Nanobody substitutions against a Clostridium DUF5348 domain-containing protein

Target sequence: MVKGRLFINQQGRYQIKGTSYYFTSGDYIELFDEDTLEWLVGRMEHDYKYGYYAIVTVKGWCGIESKEEIYNLDNWIARGI

Starting nanobody, numbered sequentially along the chain: QVQLQESGGGLVQAGGSLRLSCAASGRTASIAVSGWFRKAPGKEREFVAAIYWRRGSIYYADSVKGRFAFSRDNAKNTVYLQMNSLKPEDTAVYYCVAREIVKDDDGNEYLEEYWGQGTQVTVSS

All structures and effects described here were computed rather than measured, and real binding may differ.

Round 1. With L111R, the binder was predicted to hold the target less firmly. L111, in CDR3, had rested against target T36, and the arginine variant could not be placed reliably. A long, charged side chain probably suited this small packing contact poorly. The starting design remained the reference.

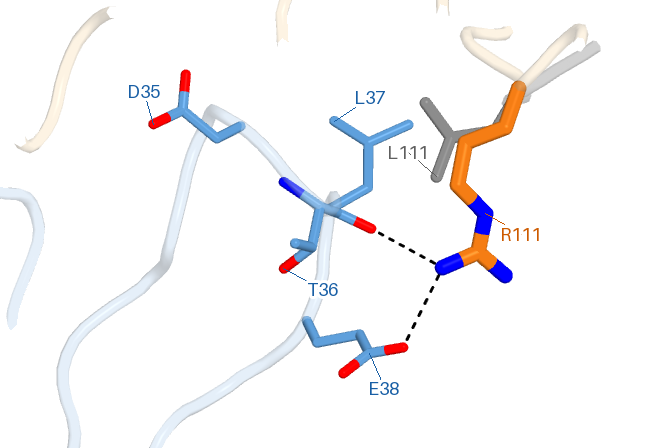
L111R beside target D35, T36, L37 and E38, with the old side chain gray, the new one orange and target residues blue. Here and below, any dashes link polar atoms that lie close in one sampled model; the text follows the consensus of the predictions, so the two can differ.

Round 2. With R55K/R99A in place, the binder plausibly bound much worse in the model. In CDR2, R55 had formed salt bridges with target D33 and E68, a backbone hydrogen bond to D35 and a contact with W76. In CDR3, R99 had lain against target W61. No dependable complex emerged, so the loss could not be assigned to either substitution.

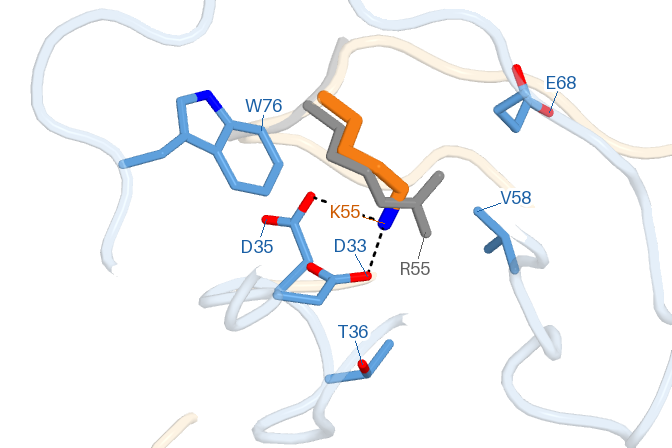
R55K with target D33, D35, T36, V58, E68 and W76.

Round 3. The model suggested that R54M/Y59G/R99F left affinity far lower than before. In CDR2, R54 had contacted target E34 and D35, while Y59 had touched target V58 and hydrogen-bonded to E68. The variant, whose position was uncertain, removed positive charge beside acidic residues and also changed a neighbor of target W61. Any of these changes could have mattered.

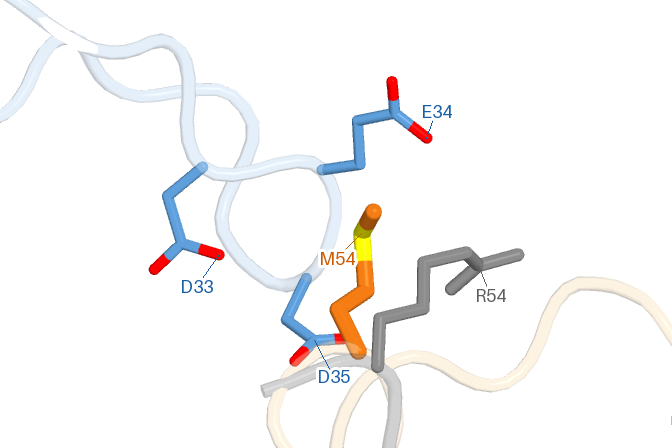
R54M, laid onto the reference pose, near target D33, E34 and D35.

Round 4. With Y110F/L111I, the binder was expected to hold the target about as firmly. In CDR3, F110 only grazed target L37, as the tyrosine had. I111 kept the contact with target T36 and added L37, suggesting that another branched hydrophobic residue fitted here. Neither substitution was carried forward.

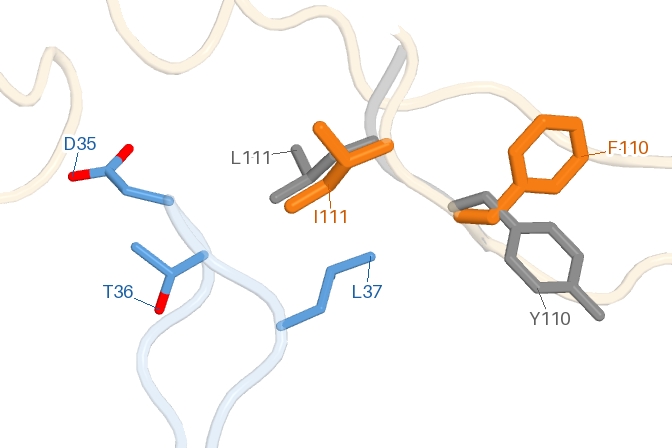
Y110F/L111I beside target D35, T36 and L37.

Round 5. Once S57K/R99V was introduced, predicted binding was much worse. S57, in CDR2, had hydrogen-bonded to target E68, and the variant had no trustworthy pose. Lysine may have been too long to replace that hydroxyl despite its favorable charge, although shortening binder residue 99 beside target W61 could equally have been responsible.

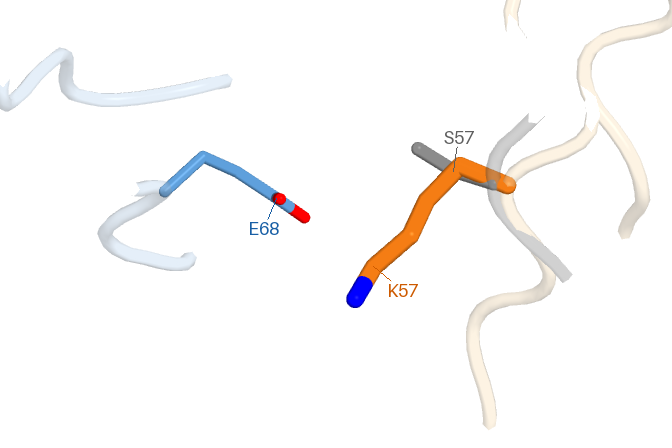
S57K near target E68.

Round 6. The model suggested that Y59R/V97A left affinity about where it was. R59 gave up the tyrosine's contacts with target V58 and E68 and hydrogen-bonded to S66 instead. A97, in CDR3, still met target W61. Neither original side chain appeared essential, and the reference was unchanged.

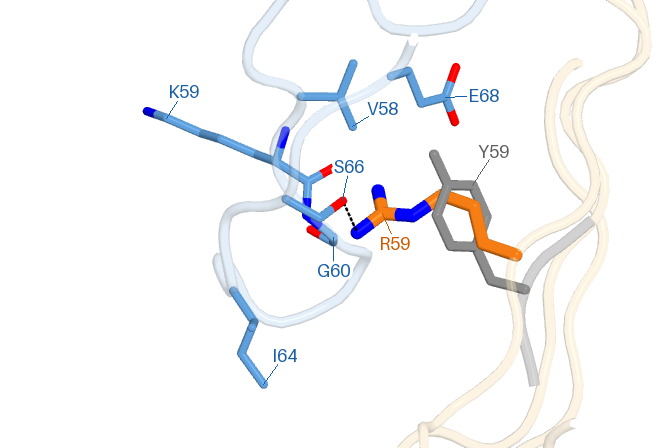
Y59R with target V58, K59, G60, I64, S66 and E68.

Round 7. With R55K/L111Y/E113W, the binder was predicted to hold the target far less firmly. The substitutions altered R55's salt bridges to target D33 and E68, enlarged the residue against target T36, and replaced the CDR3 glutamate that hydrogen-bonded to target W61. The resulting complex was too uncertain to separate their effects.

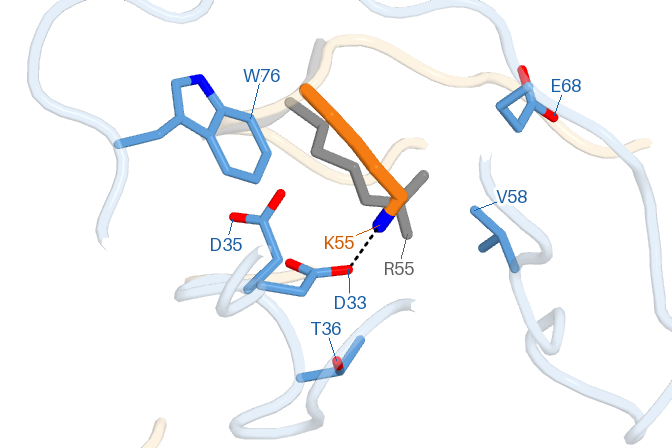
R55K among target D33, D35, T36, V58, E68 and W76.

Round 8. With W53N in place, the modelled binder plausibly bound about the same. W53, in CDR2, had only brushed target D35, whereas N53 made a backbone hydrogen bond to it. The large ring seemed dispensable, but the new bond brought no evident gain and the substitution was not kept.

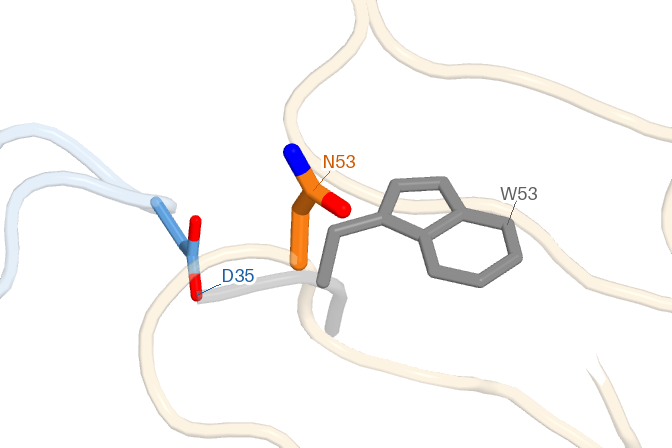
W53N beside target D35.

Round 9. The model suggested that G35L/R54T left affinity far lower. G35, in CDR1, had sat at the edge of target W61, and R54 had lain against target E34 and D35. The variant lacked a reliable pose. Loss of the positive charge was one possible cause, and a poor fit of leucine beside the tryptophan was another.

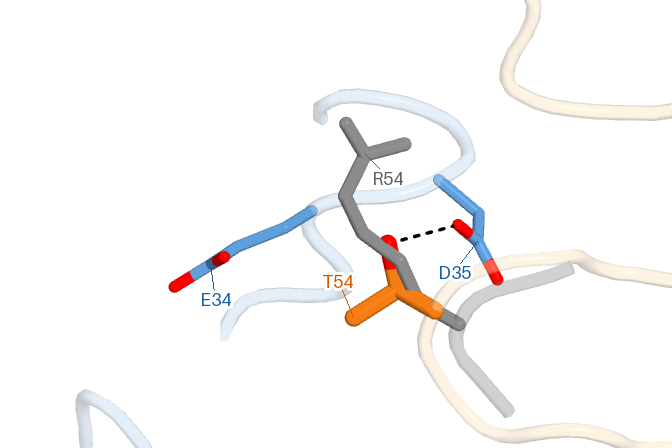
R54T near target E34 and D35.

Round 10. With S34N/Y52R, the binder's predicted hold on the target was much weaker. S34, in CDR1, had made only marginal contact with target W61, while Y52, in CDR2, had covered target D35 and T36. Although the variant's placement was unresolved, the result hinted that positive charge near an aspartate could not simply replace aromatic packing.

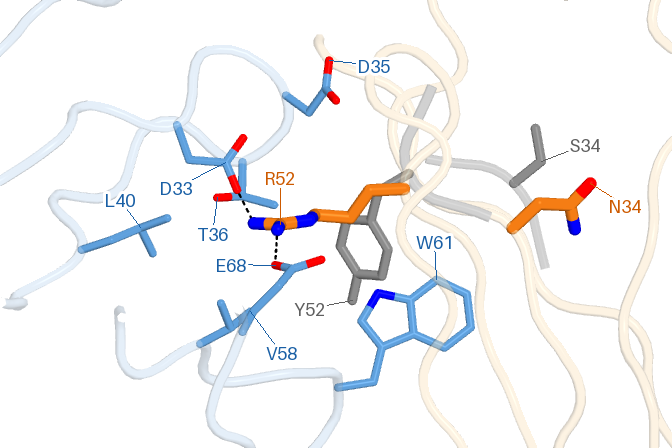
S34N/Y52R with target D33, D35, T36, L40, V58, W61 and E68.

Round 11. With R55L alone, the binder plausibly bound far worse in the prediction, and no convincing complex formed. Leucine could not make the salt bridges to target D33 and E68. Both earlier variants carrying R55K had also fared badly, consistent with a need for arginine's broad guanidinium group, though lysine was never tested alone.

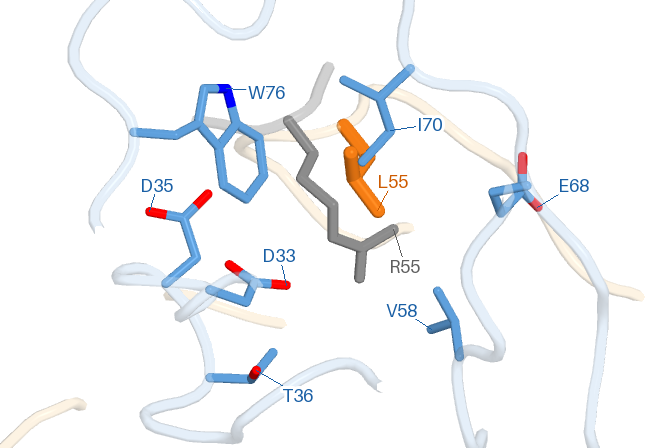
R55L among target D33, D35, T36, V58, E68, I70 and W76.

Round 12. The model suggested that S34D/R54V/E109D left affinity lower than before. S34 and the CDR3 residue E109 had been peripheral, near target W61 and L37 respectively. The new pose was uncertain, but removing R54 from beside target E34 and D35 while adding an aspartate may have made the binder less complementary to this acidic surface.

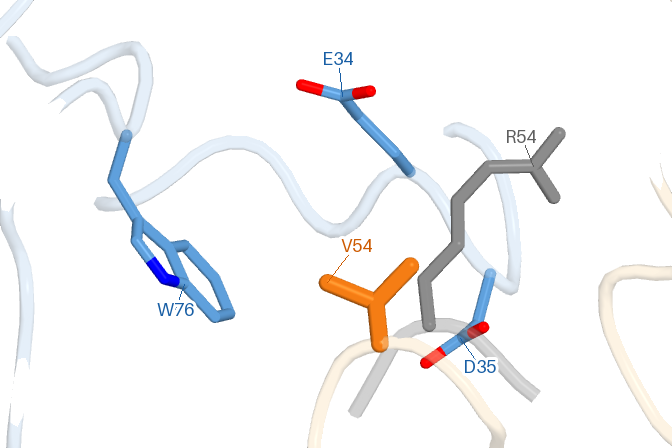
R54V near target E34, D35 and W76.

Round 13. With V33I/R54K, the binder was predicted to hold the target more firmly. I33, in CDR1, kept valine's contact with target W61 and also reached D35. K54 preserved the arginine's contacts, including the backbone hydrogen bond to target D35, and added a salt bridge with E34. Unlike methionine, threonine and valine, lysine retained the positive charge, though either substitution could have supplied the gain. This design became the reference.

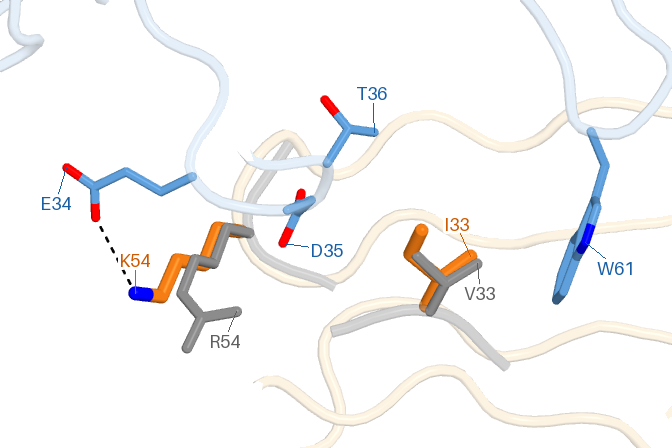
V33I/R54K with target E34, D35, T36 and W61.

Round 14. With E113R in place, computed binding was much worse than for the new reference. E113 had both leaned against target W61 and hydrogen-bonded to it, and the variant could not be positioned with confidence. A carboxylate can accept a hydrogen bond from the indole NH, which arginine's side chain cannot, and this probably contributed.

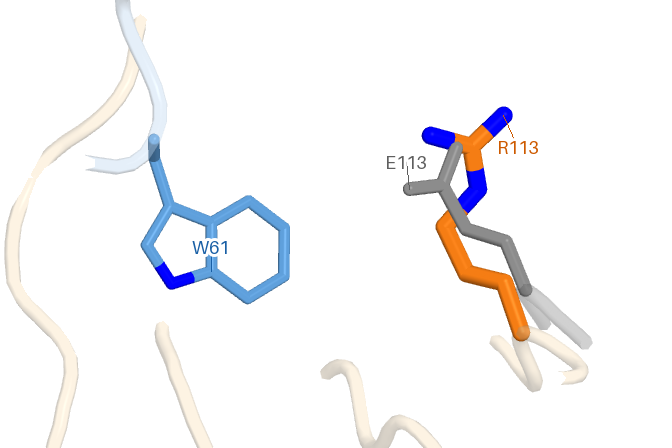
E113R beside target W61.

Round 15. The model suggested that Y59V left affinity higher than before. V59 lost the contact with target V58 and the hydrogen bond to E68, which it now only skimmed. Meanwhile, binder Y52 gained a hydrogen bond to the backbone of target W61. The smaller residue may have let CDR2 settle differently, but its own contacts did not explain the gain. Y59V joined the reference.

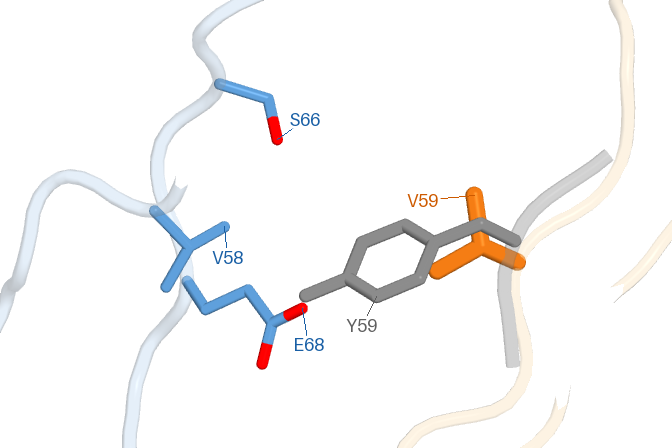
Y59V near target V58, S66 and E68.

Round 16. With G35Y/R99K/E109L, the binder was expected to hold the target more firmly. Y35 lay against target W61, which glycine had scarcely reached, while K99 largely withdrew from it. L109 turned a glancing contact with target L37 into hydrophobic packing. Binder R55 gained contacts with target V58 and I70, while binder I33, A50 and Y52 lost their interactions with W61. The added packing may have outweighed these losses, though no substitution was isolated. All three were kept.

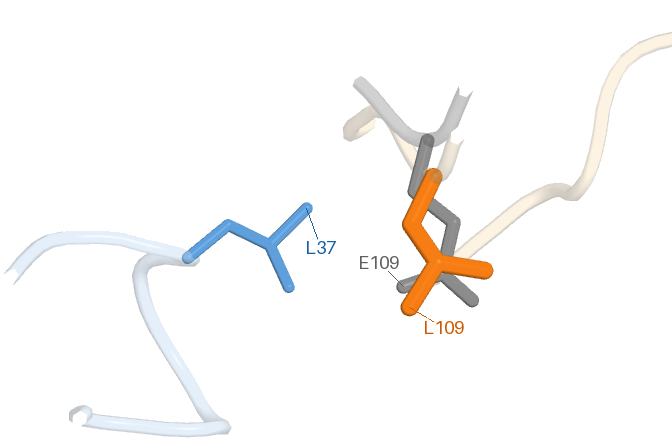
E109L beside target L37.

The best design overall carried V33I/G35Y/R54K/Y59V/R99K/E109L. It was predicted to bind far better than the starting nanobody, with moderate confidence in the interface.

Final sequence: QVQLQESGGGLVQAGGSLRLSCAASGRTASIAISYWFRKAPGKEREFVAAIYWKRGSIVYADSVKGRFAFSRDNAKNTVYLQMNSLKPEDTAVYYCVAKEIVKDDDGNLYLEEYWGQGTQVTVSS

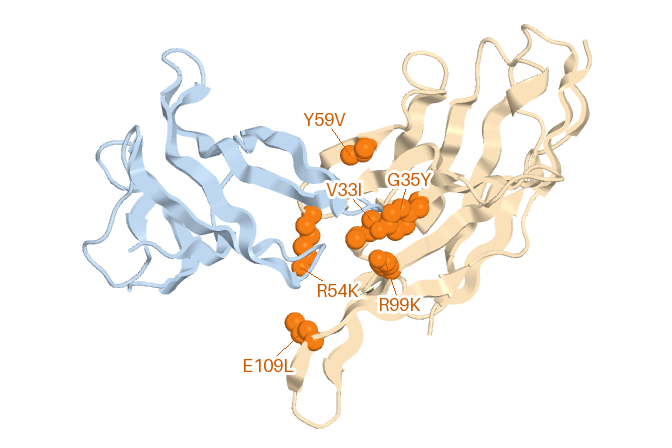
The final complex, with the target pale blue, the binder pale orange and side chains that differ from the start as orange spheres.

The predictions favored positive charge at specific CDR2 positions facing the target's acidic residues. The clearest case was binder R55, which bridged target D33 and E68 and lay against V58, I70 and W76. Binder K54 paired with target E34, S57 offered a small hydrogen-bonding group to E68, and Y52 covered D35 and T36, with A32 and I33 also meeting D35.

The target's nonpolar side chains were best matched by aromatic and aliphatic partners. Binder Y35 and the framework residues F37 and F47 surrounded target W61, while binder L109 and L111 met target L37. Valine was preferred to tyrosine at binder position 59.

The predictions argued against leucine at binder position 55 and arginine at 111 or 113, although E113 was no longer a clear contact in the final complex. Uncharged residues at 54 or 99, arginine at 52, and lysine at 55 or 57 also looked unfavorable, but were only tested in combinations. Positive charge appeared useful where it could pair with a target carboxylate without displacing an existing hydrogen bond or packing contact.